Client: The target is UPF0434 protein VFMJ11_A0475 from Aliivibrio fischeri.

Target sequence: MDYRLLEIVACPVCKGKLNYDKDKQELICKIDRLAYPIKDGIPVMLEPEARRMTMEEVESCRSQS

Starting binder: DEEEEEAEESERIPLTPAAVRILFKRIRKLIRKARRLDRKFADVMEMTFNKIVDMAKSMSDAETVDLLRFLLRMMYRNRRILRARQ

Co-folded model of the target and the binder:
């Protein structure tokens, strides 16, 4: 899979940058609090399919490295 | 049916300059179709496509085809999900 495309794809809601969470296989929009699933290496870029994050999740998703 | 075959054929498109034109045409068609189902999704697919086209100015044709094929896989998969929700 070409990780470059994951950096190019924007949030469908705000068009902001998404954070790739490799462990959860999600593209996360912290602005809209949405986590878009990646299924079989293919992002699902549909708002109704996105998981809604809690405030706690957004705060705890800060990258440490 | 026809979309499933198109998706499989898109995976087998050779990494050549001619393939770039085939992929452009298919992507533009799918963006038009997607806009009828989900405007936000279609907008992002169009933005991604335009960014790849711009990047193609400094990439090899093989790299460009590879990114376009992945974009197509994403569009077909997401469109299948959208249609199933109807």
């Amino acid at each position: 899979m070409d990780y470059r495309l994951l950096e190019i794809v924007a949030c469908p809601v705000c068009k902001g940058k998404l954070n790739y969470d490799k462990d959860k296989q999600e593209l996360i929009c912290k602005i809209d609090r949405l986590a878009y699933p990646i299924k079989d290496g293919i992002p699902v870029m549909l708002e109704p399919e996105a998981r809604r994050m809690t405030m706690e999740e957004v705060e705890s998703c800060r990258s440490q490295s | 049916d026809e979309e499933e075959e198109e998706a499989e054929e898109s995976e087998r498109i050779p990494l050549t300059p001619a393939a770039v034109r085939i992929l452009f045409k298919r992507i533009r068609k799918l963006i038009r179709k997607a806009r009828r189902l989900d405007r936000k999704f279609a907008d992002v697919m169009e933005m991604t496509f335009n960014k790849i086209v711009d990047m193609a100015k400094s990439m090899s044709d093989a790299e460009t085809v590879d990114l376009l094929r992945f974009l197509l896989r994403m569009m077909y998969r997401n469109r299948r999900i959208l249609r199933a929700r109807q």

Consultant: The structures and outcomes we discuss are all computed predictions, not measurements.

Client: The first candidate combines A7E, N50M and L67M. Of these binder residues, only Leu67 steadily touches the target, at Asp2. Would it bind better or worse than the start?

Consultant: Neither; it is predicted to be about the same, so the start remains the running best. Met67 lies against target Arg4 and Leu5 instead, apparently an even trade, while the other two stay off the interface.

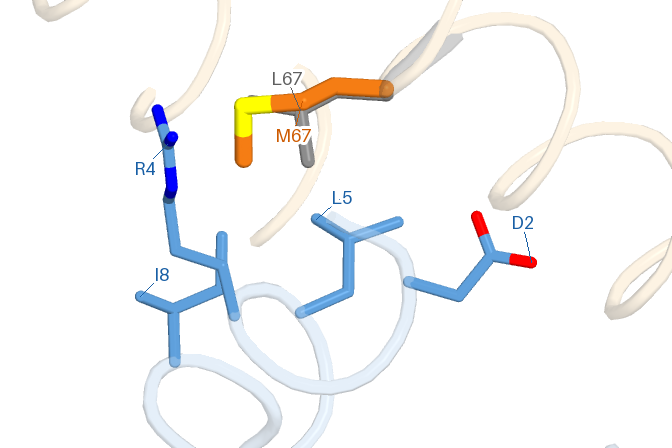
L67M is shown with the old side chain gray, the new one orange, and target Asp2, Arg4, Leu5 and Ile8 blue. Each close-up shows one of several predicted models, with close polar atoms joined by dashes; the discussion ignores those that don't recur across predictions.

Client: Binder Asp54, in helix 3, has no steady target contact. Is D54K going to bind worse?

Consultant: No, about equally in the prediction, and it is not kept. Lys54 finds no partner either, which probably explains why reversing the charge matters little.

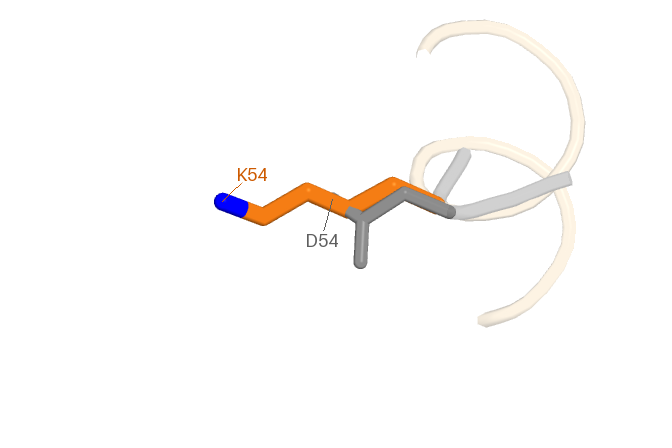
D54K is shown with no target residue close enough to draw.

Client: Binder Arg85, in helix 4, forms a salt bridge with target Glu49. Is binding diminished by R85M?

Consultant: No; predicted binding is slightly enhanced, making this the running best. Met85 rests against target Pro48 and Glu49. Nonpolar contact may be worth a little more here than the charge pair.

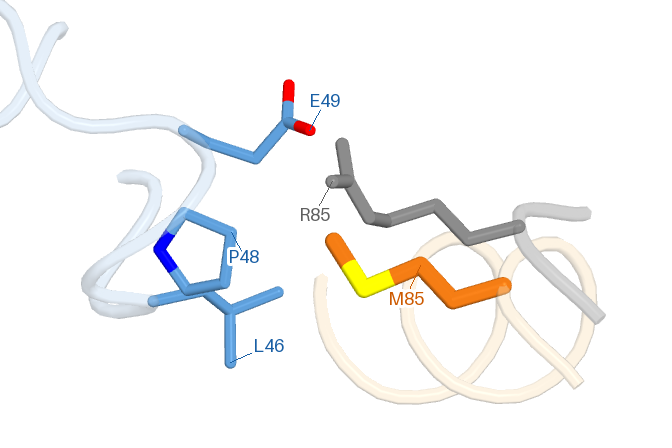
R85M is shown with target Leu46, Pro48 and Glu49.

Client: Asp38, in a binder loop, grazes target Leu46. Would D38L bind better or worse than the running best?

Consultant: Worse, by prediction, so Asp38 stays. Leucine also only brushes Leu46, so it probably adds a greasy side chain without burying it.

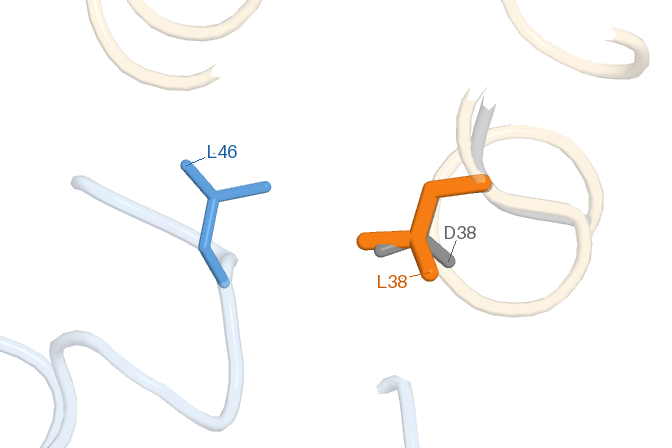
D38L is shown with target Leu46.

Client: Next come T48I, I81K and L82R. Binder Thr48 touches target Ile8; Ile81 meets target Val44, Leu46 and Glu49; and Leu82 also meets Leu46. Is this going to bind worse?

Consultant: Yes, far worse in the model, and none is kept. Ile48 adds target Val9 and Arg82 still touches Leu46, but Lys81 retains only Val44 and sits near the target's positive Lys39. Repulsion and charges on a hydrophobic patch are plausible causes, though no substitution is isolated.

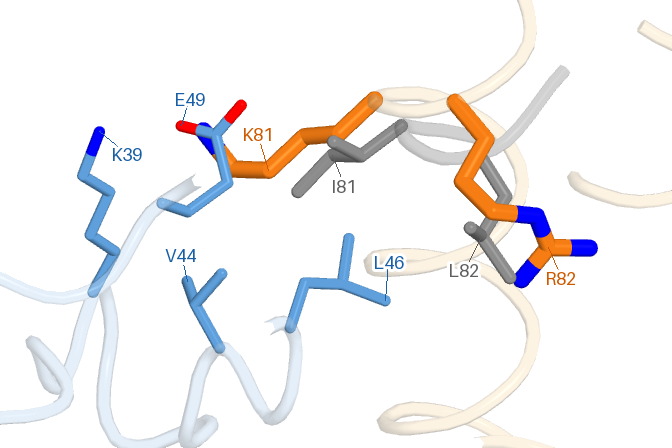
I81K and L82R are shown with target Lys39, Val44, Leu46 and Glu49.

Client: Consider I27T, F70M and Y76R. Of these, only binder Phe70 has steady partners: target Asp2, Leu5, Ile42 and Pro43. Is binding diminished?

Consultant: No, predicted binding is about the same, and the running best stands. Met70 touches target Met1, Asp2 and Leu5, suggesting that this position can do without an aromatic ring.

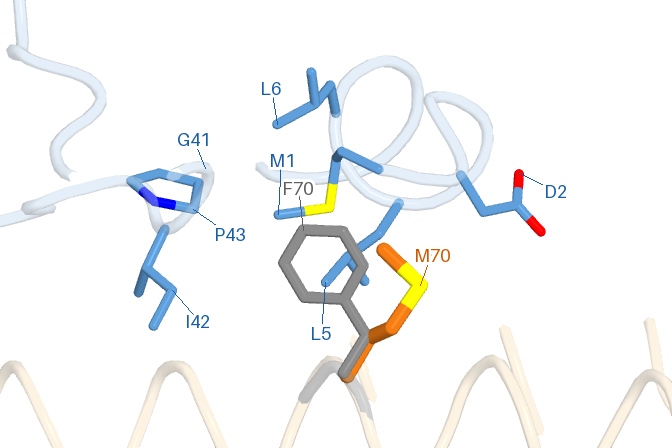
F70M is shown with target residues including Met1, Asp2, Leu5, Ile42 and Pro43.

Client: Binder Glu63, in helix 4, makes no lasting target contact. Would E63Y bind better or worse?

Consultant: Slightly worse, as computed, so it is dropped. Tyr63 hydrogen-bonds to target Asp2 and Arg4, but binder Leu67 loses Arg4 and binder Phe70 loses Asp2. The new contacts may come at the neighbours' expense.

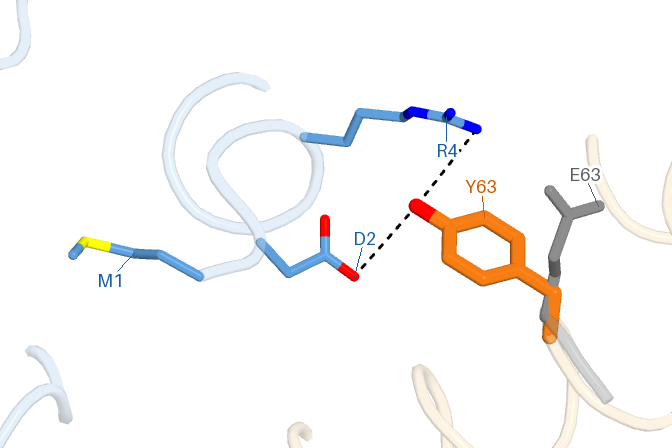
E63Y is shown with target Met1, Asp2 and Arg4.

Client: Binder Arg39, in helix 3, also lacks a steady partner. Is R39K going to bind worse?

Consultant: No, it is expected to bind about equally, and Arg39 stays. Lysine preserves the charge and remains off the interface, so there is probably little for the target to notice.

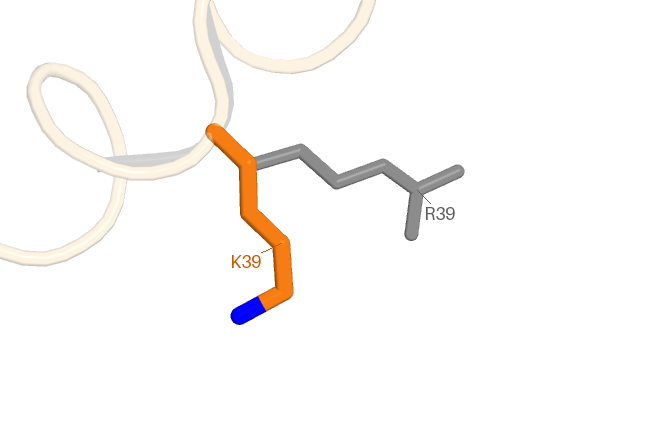
R39K is shown with no target residue near enough to include.

Client: Back at the binder's unengaged Glu63, is binding diminished by E63W?

Consultant: Yes, predicted binding is diminished, so glutamate remains. Trp63 leans on target Arg4, while binder Leu67 and Phe70 lose the same contacts as with tyrosine. Both results suggest that a bulky ring here disturbs its neighbours.

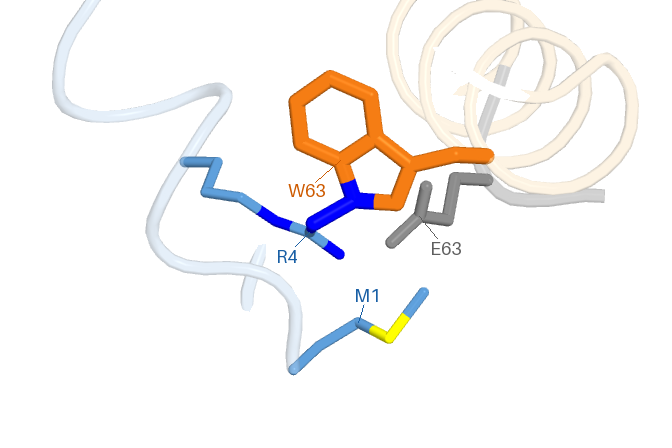
E63W is shown with target Met1 and Arg4.

Client: Binder Lys40, in helix 3, touches target Pro12 and forms a salt bridge with target Glu47. Would K40R bind better or worse?

Consultant: Slightly better in the prediction, and it joins R85M in the running best. Arg40 keeps Pro12 but lacks the salt bridge, so the contacts don't explain the gain.

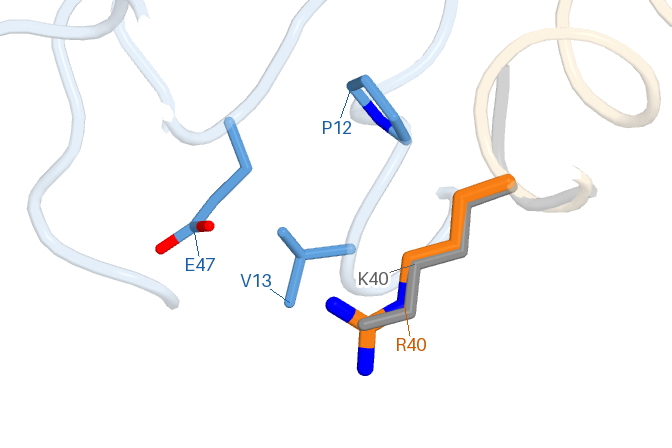
K40R is shown with target Pro12, Val13 and Glu47.

Client: Now take M47E, F70T and I81V. Binder Met47 touches target Lys15; Phe70 covers target Asp2, Leu5, Gly41 and Pro43; and Ile81 meets target Val44, Leu46 and Glu49. Is this candidate going to bind worse?

Consultant: Yes, it is modelled as worse and is set aside. Glu47 has no steady contact, Thr70 keeps only Leu5, and Val81 loses Val44. Thinner packing is the likely cost, but the blame can't be divided among them.

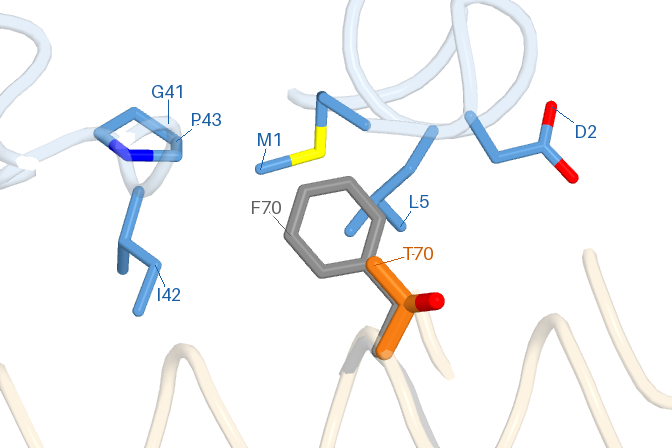
F70T is shown with target residues including Asp2, Leu5, Gly41 and Pro43.

Client: Binder Arg73, in helix 4, lies against target Ile42. Is binding diminished by R73F?

Consultant: Yes, computed binding is diminished, so Arg73 stays. Phe73 hardly reaches Ile42, and binder Arg77 loses its hydrogen bond to the backbone of target Lys39. A long, flexible side chain may fit here better than a rigid ring.

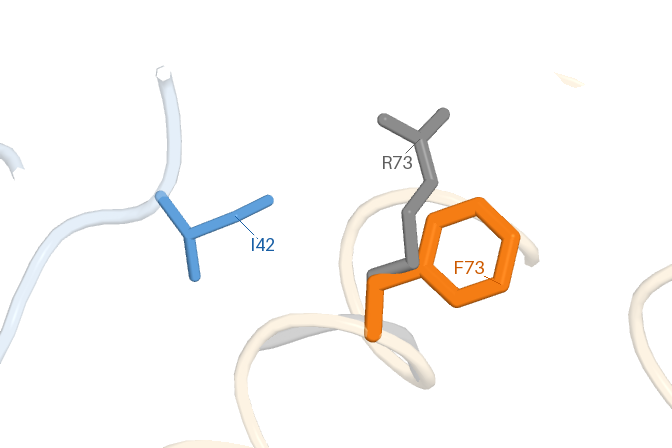
R73F is shown with target Ile42.

Client: D66N, F70D and M74I all lie in helix 4. Binder Asp66 touches target Met1; Phe70 meets target Asp2, Leu5, Gly41 and Pro43; and Met74 meets target Val9, Ile42 and Pro43. Would this bind better or worse?

Consultant: Better, by prediction, and all three enter the running best. Asn66 has no steady contact. Asp70 touches target Met1 and Leu5 and hydrogen-bonds to the backbone of target Asp2, while Ile74 sits against target Met1, Leu5 and Pro43. A closer fit to the target's N-terminus may be responsible, but the credit belongs to the set.

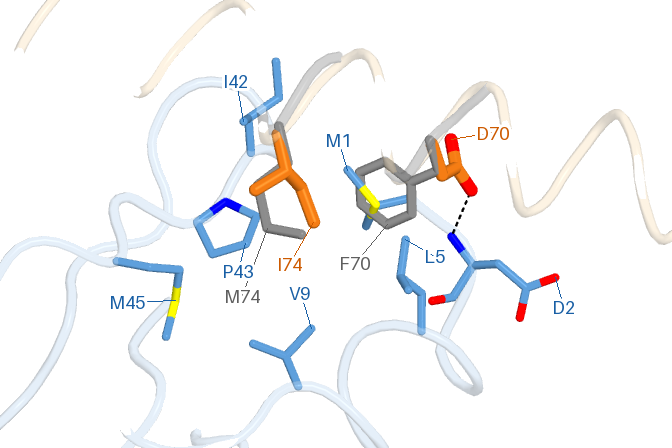
M74I and F70D are shown with target residues including Met1, Asp2, Leu5 and Pro43.

Client: What about D38S, L67M and R77K? Binder Asp38 skims target Leu46, and Leu67 touches target Asp2. Binder Arg77 bonds to the target's Lys39 backbone, pairs with its Asp40 and touches its Ile42. Is this going to bind worse?

Consultant: No, about equally in the model, so none carries forward. Ser38 has no steady partner, Met67 adds target Arg4, and Lys77 reproduces arginine's contacts, suggesting that either long, positive side chain serves.

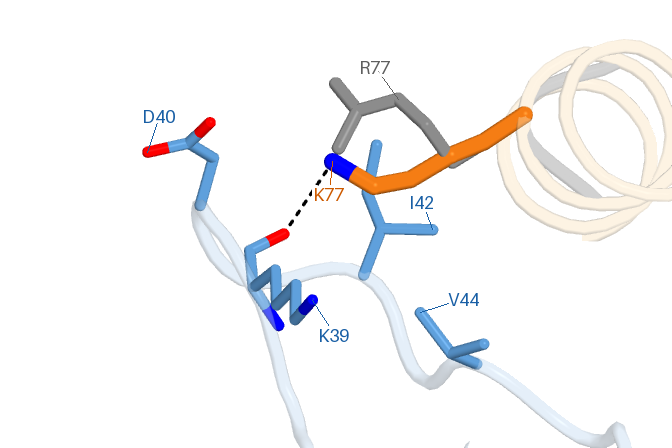
R77K is shown with target Lys39, Asp40, Ile42 and Val44.

Client: Another candidate has D38F, K51F and N78W. Binder Asp38 grazes target Leu46, and Lys51 touches target Ile8 and hydrogen-bonds to its backbone. Binder Asn78 bonds to the backbone of target Pro43 and Met45 and touches Val44 between them. Is binding diminished?

Consultant: Yes, predicted binding is greatly diminished, and the running best stands. The binder can't be placed reliably on the target, so there are no new contacts to interpret. Losing those hydrogen bonds is one possible cause.

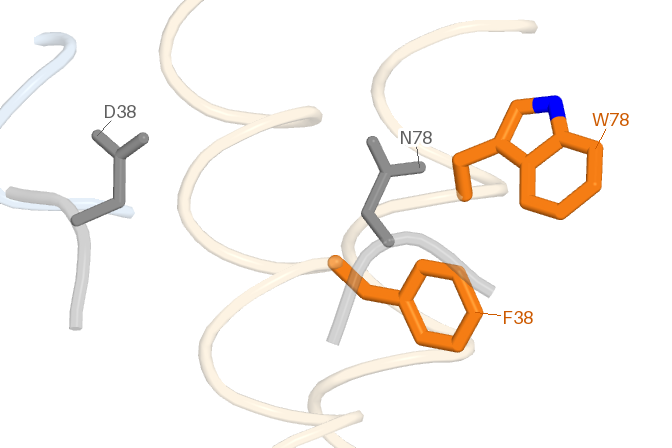
N78W and D38F are shown with the old binder laid onto the new pose and no target residue close enough to draw.

Client: Binder Leu67 touches target Asp2. Would L67M alone bind better or worse?

Consultant: Neither; expected binding is about the same, and leucine stays. Met67 adds target Arg4 and Leu5, but binder Asp70 loses Leu5 and other contacts slip, so gains and losses may cancel.

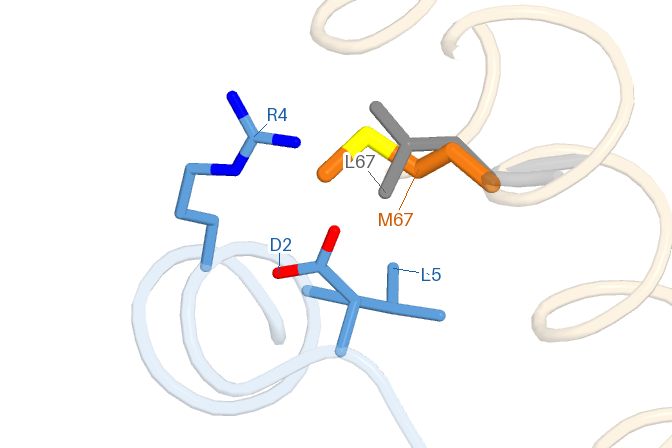
L67M is shown with target Asp2, Arg4 and Leu5.

Client: Is N78W alone going to bind worse? It replaces the asparagine bonded to the backbone of target Pro43 and Met45.

Consultant: Yes, worse in the prediction, so Asn78 stays. Trp78 touches target Leu46 but makes neither bond, and binder Phe41 loses Leu46. A small amide seems to suit this stretch of backbone. The drop is smaller than with D38F and K51F included, so N78W probably explains only part of that result.

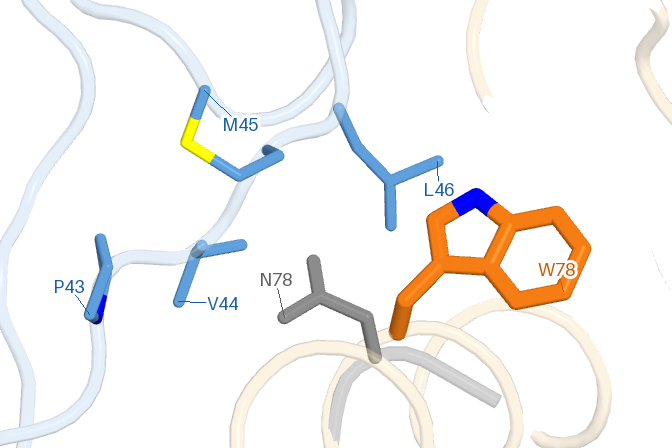
N78W is shown with target Pro43, Val44, Met45 and Leu46.

Client: Which candidate is best overall?

Consultant: The one carrying K40R, D66N, F70D, M74I and R85M. It is predicted to bind far better than the start, with a confidently modelled interface.

Its sequence is: DEEEEEAEESERIPLTPAAVRILFKRIRKLIRKARRLDRRFADVMEMTFNKIVDMAKSMSDAETVNLLRDLLRIMYRNRRILRAMQ

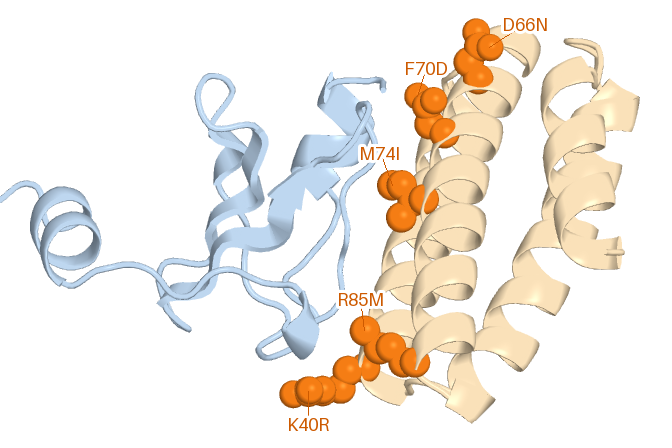
The final complex is shown with the target pale blue, the binder pale orange, and side chains that differ from the start as orange spheres.

Client: What does this target want from a binder?

Consultant: The predictions favor an interface carried by binder helices 3 and 4. On helix 3, they slightly prefer arginine to lysine at 40, beside target Pro12. Nonpolar Phe41 covers target Met45 and Leu46, Val44 and Met47 meet target Lys15, and Thr48 and Lys51 hold target Ile8, though none of these is varied alone.

On helix 4, they favor side chains that hydrogen-bond to the target's backbone: Asn78, arginine or lysine at 77, and Asp70 in combination with Asn66 and Ile74. They also favor flexible Arg73 against target Ile42, and nonpolar Ile81, Leu82 and Met85 along the target's stretch from Val44 to Glu49.

They disfavor aromatic rings at binder positions 63, 73 and 78, leucine at 38, and the combinations that put positive charges at 81 and 82 or thin the packing at 47, 70 and 81.